# Mutating a minibinder against a peptidase C39-like protein

The target is a peptidase C39-like domain-containing protein from Actinomycetota.

Target sequence: MLLDRPRGSQHPPLDWRRLAFTVQHQLQTNWCWCAVTVSVANFYGASLTQCTFANTFLSRTDCCTAAGGSGPCNQQARLGDALRTAGHLASVSPSQPSFATIQGEIDGGRPACVRIEWSGGGGHFVVVDGYLAQDQFVGVEDPWSGATDVRLSTLNSSYLGTGRVTHSYLTR

Starting binder sequence: MVLDKAEEFLKQLKDEEARKEFLEMDEIYKKYKKLPKDDPERQRLLDKLKRLEGKFMGKHLPGNKE

Modelled complex:
């Protein structure tokens, strides 16, 4: 019954397990770490914005200005370091998550994050905030391109056709 | 594919070089989508698009290693 196709228009099965989680859209091109971290922290009860967290993490005071945000604050960062600074890192693993791991985290009320490495180099961070056990789909919140539901195998090996998961980050 | 999300990307790309490169890929994507599914050129364009998308993402939306 289920085919790989875009979610949203029709039918998916009713057995989805989803957190009440929404990732913020990243406000700067290198801020996937920032958007993911702030979204996770706010899911756990904080009230962070990306630019205020960027100030904290980068030890700056200008990330909430237009010039600071788009200029010196528009830096890459390691998601594990950002999540730890925000107080929400449980673990980092240099591996793709199993479906059982995803199920356990989502059932426990915890979003899980992954690093996507693009085939042309560089990487990106996204959040897994749901699953469907039938055919092992996961809900993915991408701070750049929005939400989508995909098979875990597609997330892990062919995200957006060009990415693969290299790291997983459990949150608390 | 990245280009399946073209509208969302174009709303948010501010850099002129990135926008130009994205639109060039999008023109190829439009040609690819118009071809019959059994046309051998269709697969050639898909392979080209996958390479271009990977380079685009690494150049314009990089992350850190970890």

All structures and outcomes here are computed predictions, and none comes from an experiment.

## p.Glu7Pro

Problem: Glu7, in the binder's first helix, has no lasting contact with the target. What does proline do here?

Solution: The mutation is predicted to be neutral, so the starting design remains the parent (the best design so far). Pro7 makes no lasting contact either. Proline often disrupts helices, but it may be tolerated this near the start of one.

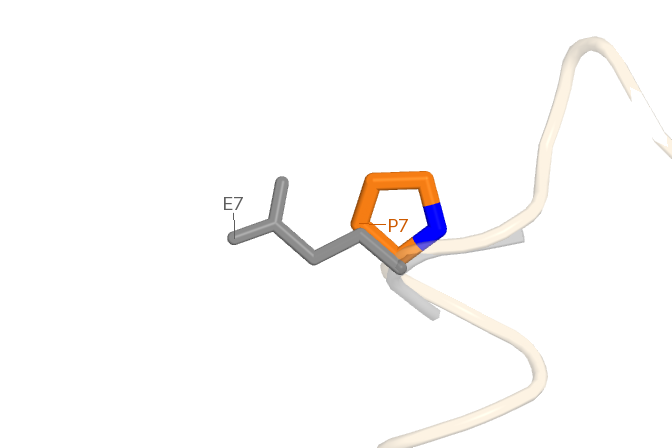
Close-up of p.Glu7Pro, with the old side chain gray and the new one orange; target residues, blue in these close-ups, are too distant to appear here. Here and below, any dashes link polar atoms that lie close in one sampled model; a bond that most other predictions lack is treated as absent in the text.

## p.Gly54Arg

Problem: Gly54, in the binder's third helix, forms a backbone-to-backbone hydrogen bond with the target's Gly120. How does arginine compare?

Solution: The mutant is predicted to bind worse and is dropped. The model cannot place it on the target with confidence, so its contacts are unknown. A long side chain may not fit where the backbones approach so closely.

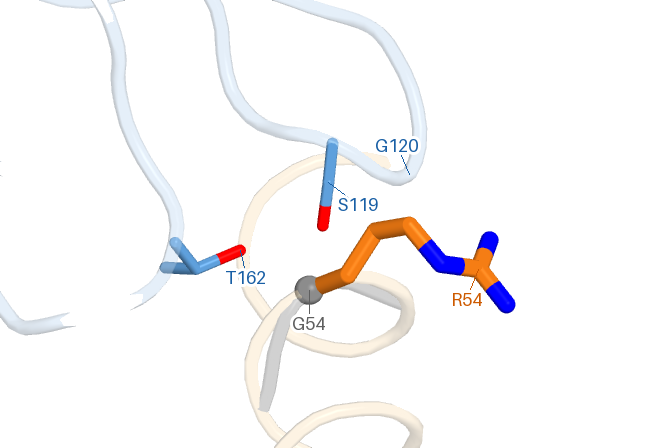
p.Gly54Arg overlaid on the parent's pose, with target Ser119, Gly120 and Thr162.

## p.Lys5Asn

Problem: Lys5, in the binder's opening loop, lies against the target's Ser145 and Leu160 and hydrogen-bonds to the Ser145 backbone. What follows from a change to asparagine?

Solution: Predicted affinity is far higher, and this mutant becomes the parent. The binder shifts on the target, and Asn5 hydrogen-bonds to target His25, which binder Gln12 lets go. Binder Val2 trades its backbone bond with target Leu160 for one with Trp144, whose side chain it also touches, while binder Phe9 gains target Leu27. The shorter side chain probably permits a better overall fit, so the gain may owe more to the shift than to the bond with His25.

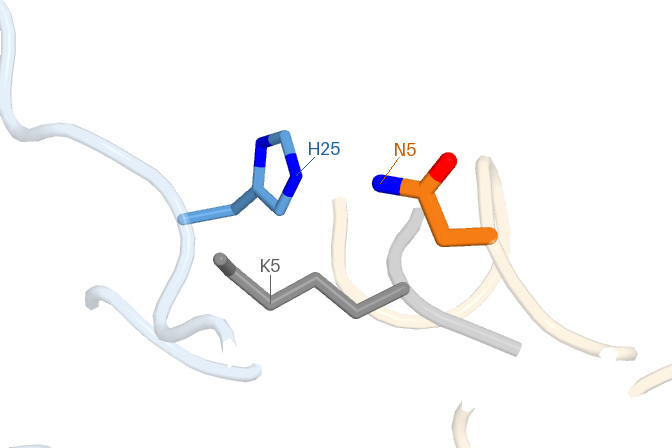
p.Lys5Asn and target His25, with the old binder overlaid on the new pose.

## p.Leu13Phe

Problem: The binder's loop residue Leu13 now just grazes the target's Thr29. What happens with phenylalanine?

Solution: Predicted binding is about the same, and Leu13 stays. Phe13 rests against Thr29, and binder Gln43 picks up target Pro6. The small, polar threonine may offer an aromatic ring too little surface to matter.

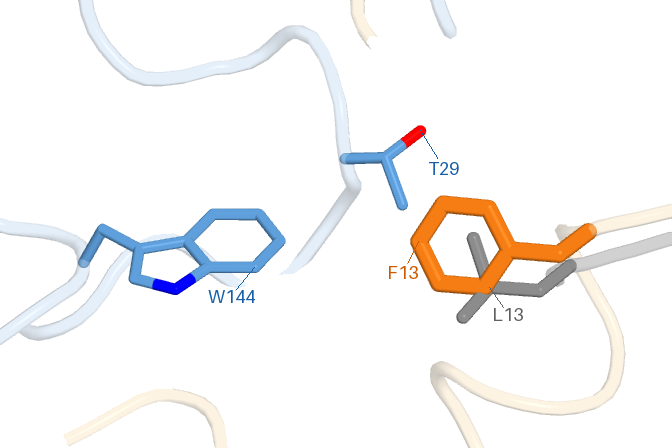
p.Leu13Phe beside target Thr29 and Trp144.

## p.Phe56Glu

Problem: Phe56, in the binder's third helix, sits against the target's Trp144. How does glutamate fare in its place?

Solution: This mutant is a far poorer predicted binder and is discarded. No reliable bound structure emerges. The likely cause is that a charged carboxylate replaces a ring suited to covering tryptophan, though the binder's own fold could also suffer.

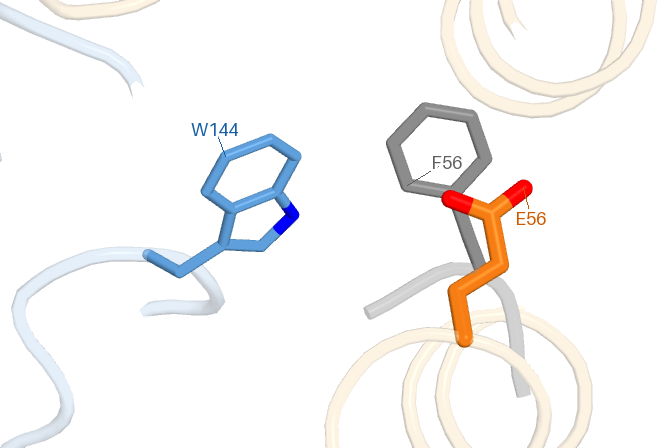
p.Phe56Glu superimposed on the parent's pose, with target Trp144.

## p.Glu53Met

Problem: Glu53, a helical turn earlier in the binder, presses against the target's Trp144 and Ser145. What is the effect of methionine?

Solution: The mutant is predicted to bind better and takes over as the parent, carrying Asn5 with it. Met53 touches the same residues. Elsewhere, binder Lys50 gains contact with target Ser145, and binder Phe22 leaves target Trp144. Methionine has a reach similar to glutamate's without the charge, so it probably covers the tryptophan at a lower cost in shed water.

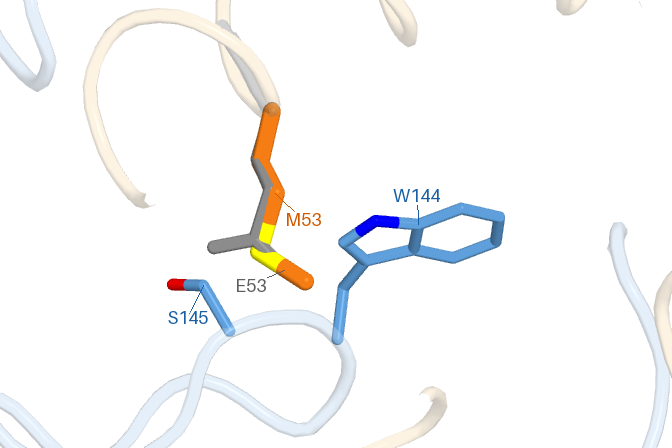
p.Glu53Met next to target Trp144 and Ser145.

## p.Leu61Ile

Problem: Leu61, in the binder's C-terminal loop, also leans on the target's Trp144. Does changing to its isomer, isoleucine, matter?

Solution: The swap is predicted to be neutral, and the parent keeps leucine. Ile61 holds on to Trp144 and adds target Thr29. A hydrophobic group of the same size seems to do the same job, despite its different branching.

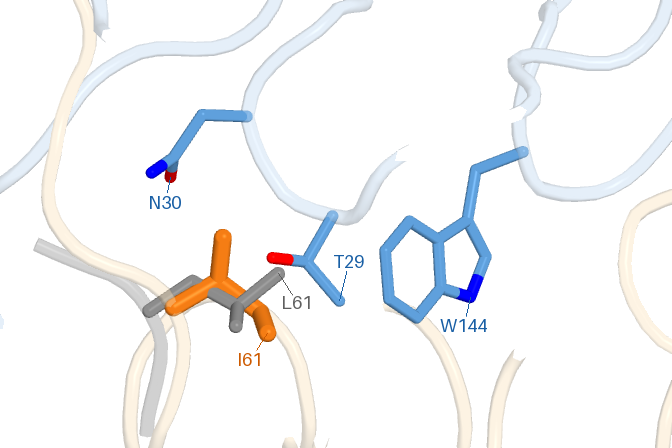
p.Leu61Ile with target Thr29, Asn30 and Trp144.

## p.Leu46Met

Problem: Leu46 belongs to the binder's third helix and makes no consistent target contact. What does methionine change?

Solution: Predicted affinity holds level, and the mutation is not kept. Met46 does not engage the target either, which likely explains why this conservative exchange has so little effect.

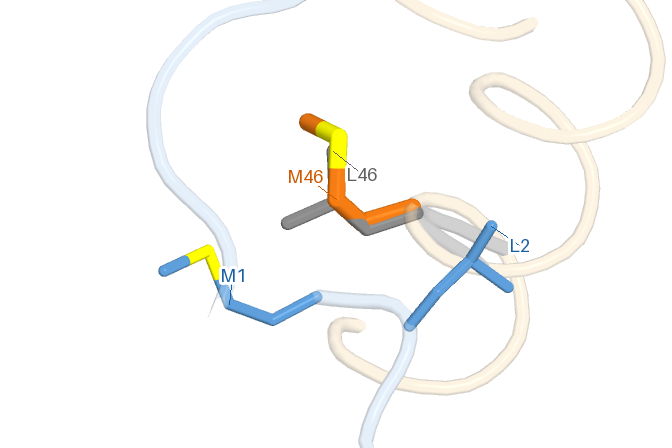
p.Leu46Met with target Met1 and Leu2.

## p.Leu61Gly

Problem: The parent's Leu61 lies against the target's Trp144. What happens when glycine takes this loop position?

Solution: By the model, the mutant is less likely to bind, so Leu61 remains. Gly61 has no stable contact. Binder Met53 also loses target Trp144, binder Lys50 loses Ser145, and binder Pro62 loses Gln76.

There are gains too: binder Phe22 returns to Trp144, and the backbones of binder Gly54 and Gly58 hydrogen-bond to target Thr162 and Gly120, respectively. These apparently cannot make up for the missing hydrophobic side chain and, perhaps, a floppier loop.

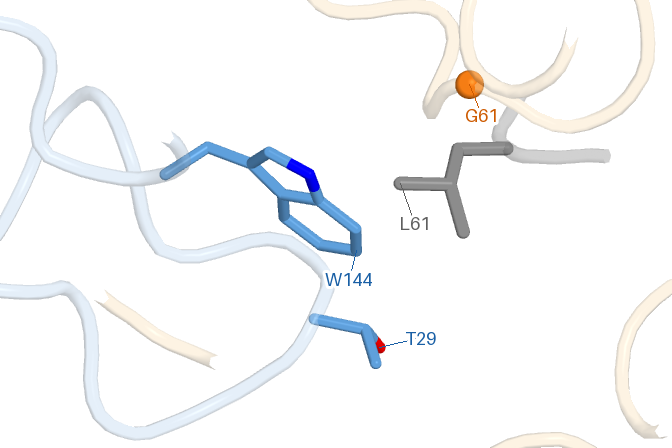
p.Leu61Gly near target Thr29 and Trp144.

## p.Lys50Arg

Problem: Lys50, in the binder's third helix, touches the target's Ser145 and hydrogen-bonds to the backbone of its Ala147. How does arginine perform?

Solution: The mutant is neither a better nor a poorer predicted binder, and lysine stays. Arg50 keeps the Ala147 bond, adds one to target Thr148, and rests on target Leu160 instead of Ser145. Either long, positively charged side chain appears able to supply the backbone's hydrogen bond.

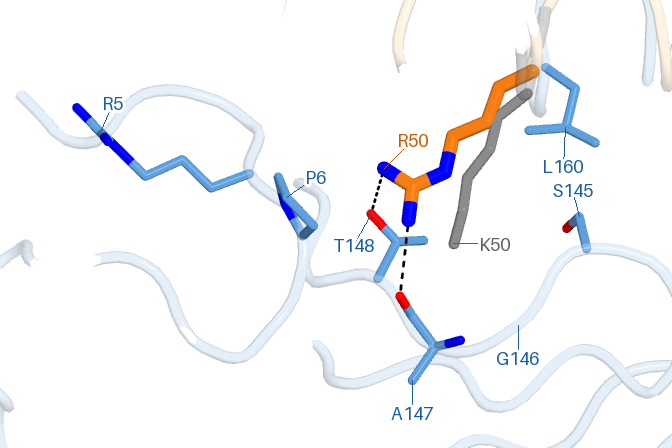
p.Lys50Arg among target Arg5, Pro6, Ser145, Gly146, Ala147, Thr148 and Leu160.

## p.Leu61Thr

Problem: What if the binder's Leu61, in contact with the target's Trp144, becomes threonine?

Solution: The mutation is predicted to be deleterious and is left behind. Thr61 misses Trp144 and only brushes target Gly122. Binder Gln12 loses hydrogen bonds to target Thr29 and Asn74 while gaining one to the Leu27 backbone, and binder Lys50 comes off target Ser145.

Threonine branches as isoleucine does, but is smaller and polar. Together with the glycine mutant, this suggests that position 61 needs enough hydrophobic bulk to reach the tryptophan.

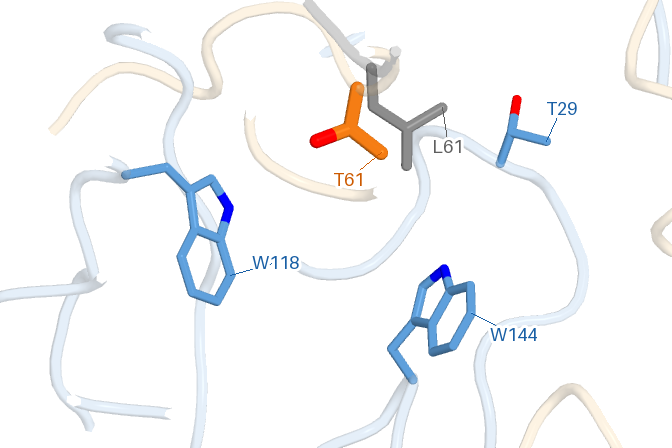
p.Leu61Thr with target Thr29, Trp118 and Trp144.

## p.Lys65Tyr

Problem: Lys65, in the binder's tail, skims the target's Ala77, Arg78, Arg115 and Phe125. What does tyrosine bring?

Solution: Predicted affinity is essentially unchanged, and the parent stands. Tyr65 settles against target Gln76 and Arg78. Removing a positive charge near arginines might seem useful, but the contacts do not explain why no benefit appears.

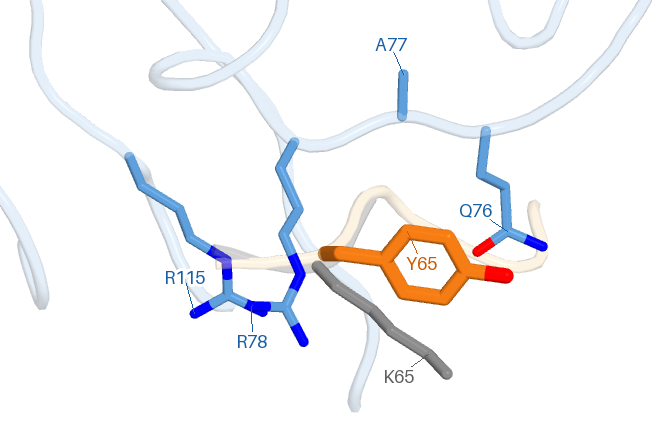
p.Lys65Tyr alongside target Gln76, Ala77, Arg78 and Arg115.

## p.Asn64Met

Problem: The binder's tail residue Asn64 nestles against the target's Cys32, Gln76 and Phe125. It hydrogen-bonds to the target's Ala77 backbone, and its own backbone bonds to target Arg115 and Gly123. How does methionine behave here?

Solution: The model predicts a neutral effect, so Asn64 is retained. Met64 loses the Ala77 bond, preserves the other contacts, and extends its packing to target Asn30, Gly123 and His124. Binder Phe22 also touches target Trp144, and the backbone of binder Met53 hydrogen-bonds to that tryptophan. Wider packing may offset the lost bond, while the tail's backbone provides an anchor with either side chain.

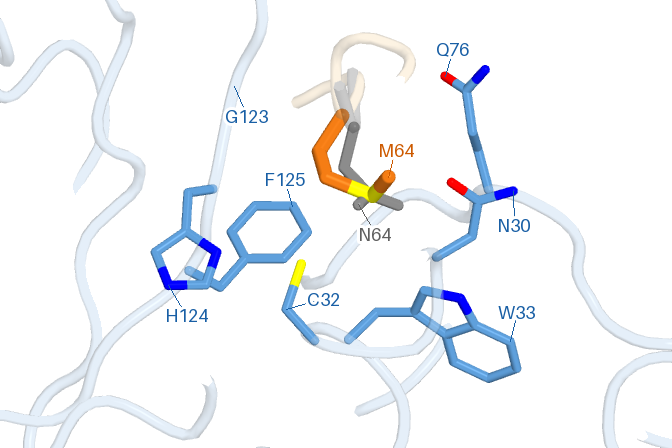
p.Asn64Met amid target Asn30, Cys32, Trp33, Gln76, Gly123, His124 and Phe125.

## p.Arg51Gln

Problem: Arg51, in the binder's third helix, has only glancing contact with the target's Leu160 and Gly161. What comes of glutamine?

Solution: The mutant is predicted to bind about as well as the parent and does not replace it. Gln51 is similarly marginal, grazing those residues and target Leu2. The charge here probably contributes little.

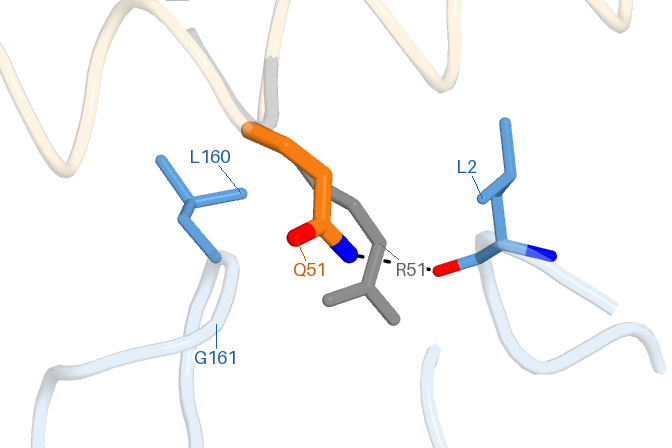
p.Arg51Gln near target Leu2, Leu160 and Gly161.

## p.Gln43Ile

Problem: Gln43, early in the binder's third helix, has no persistent target contact in the parent. What does isoleucine do?

Solution: By the model, binding is no more or less likely, and glutamine stays. Ile43 just reaches target Arg5, and binder Gln12 gains a hydrogen bond to the target's Leu27 backbone. The isoleucine seems too peripheral to bury much surface.

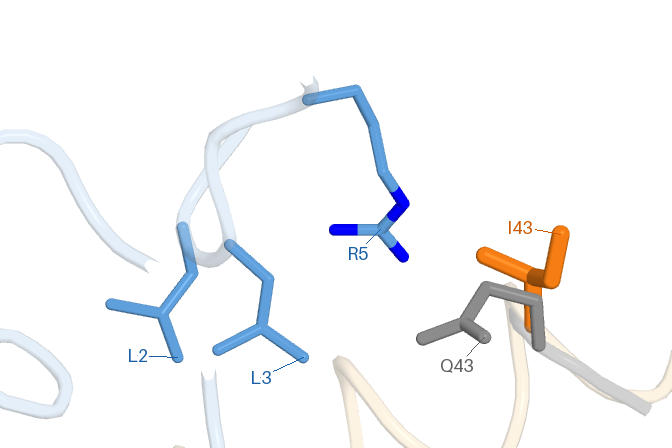
p.Gln43Ile with target Leu2, Leu3 and Arg5.

## p.Met57Gln

Problem: Met57, in the binder's third helix, fits against the target's Trp118, His124 and Trp144. How does glutamine compare?

Solution: The mutation is predicted to be neutral and is not carried forward. Gln57 touches the same rings and hydrogen-bonds to His124. Binder Phe22 gains target Trp144, and binder Leu61 gains target Thr29. Glutamine is similar in length and uncharged, and its new bond may compensate for its greater polarity.

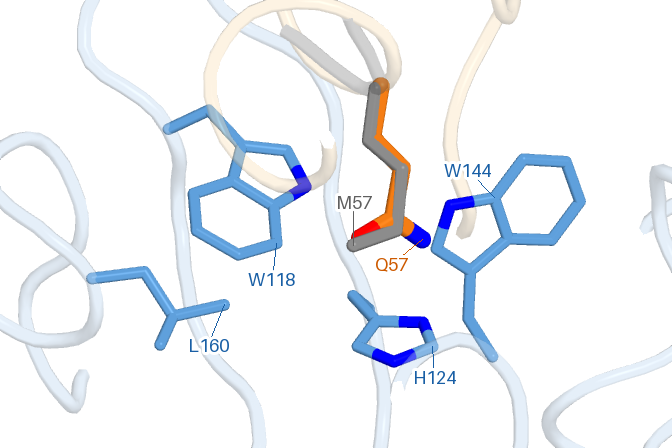
p.Met57Gln with target Trp118, His124, Trp144 and Leu160.

## The resulting design

The best design carries p.Lys5Asn and p.Glu53Met. It is predicted to bind far better than the starting design, and the model is confident in its interface.

Final binder sequence: MVLDNAEEFLKQLKDEEARKEFLEMDEIYKKYKKLPKDDPERQRLLDKLKRLMGKFMGKHLPGNKE

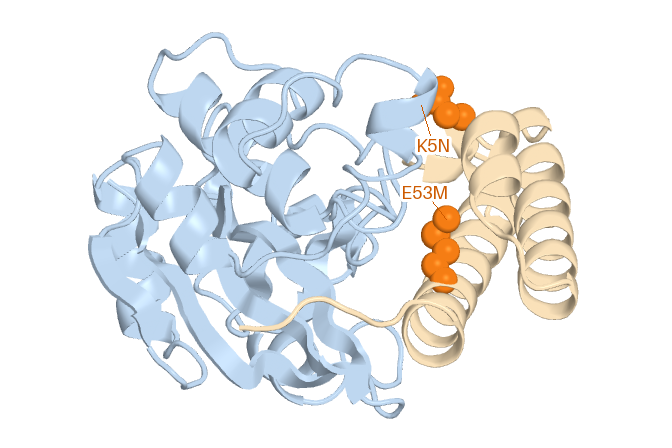
The whole final complex, with the target pale blue, the binder pale orange and the side chains that differ from the start as orange spheres.

## What this target wants from a binder

Above all, the predictions favor hydrophobic cover for the target's Trp144, supplied by binder Val2, Phe9, Met53, Phe56, Met57 and Leu61. They favor methionine over glutamate at 53, phenylalanine at 56, and leucine or isoleucine at 61. Position 57, which also meets target His124, accepts methionine or glutamine.

At binder position 5, they favor asparagine over lysine, probably for the pose it allows, since its bond to target His25 is not a steady feature of the final complex.

Polar contacts surround this center. Binder Gln12 hydrogen-bonds to target Gln28, Thr29 and Asn74, and either lysine or arginine at 50 reaches the target's Ala147 backbone. The binder's tail uses its own backbone, bonding to target Arg115 and Gly123 from position 64 (asparagine or methionine) and to Tyr169 from Glu66.

The predictions argue against glutamate beside Trp144, glycine or threonine at binder position 61, and arginine in place of binder Gly54. The substitutions tried at binder positions 7, 13, 43, 46, 51 and 65 leave predicted affinity about the same, even where they add contacts.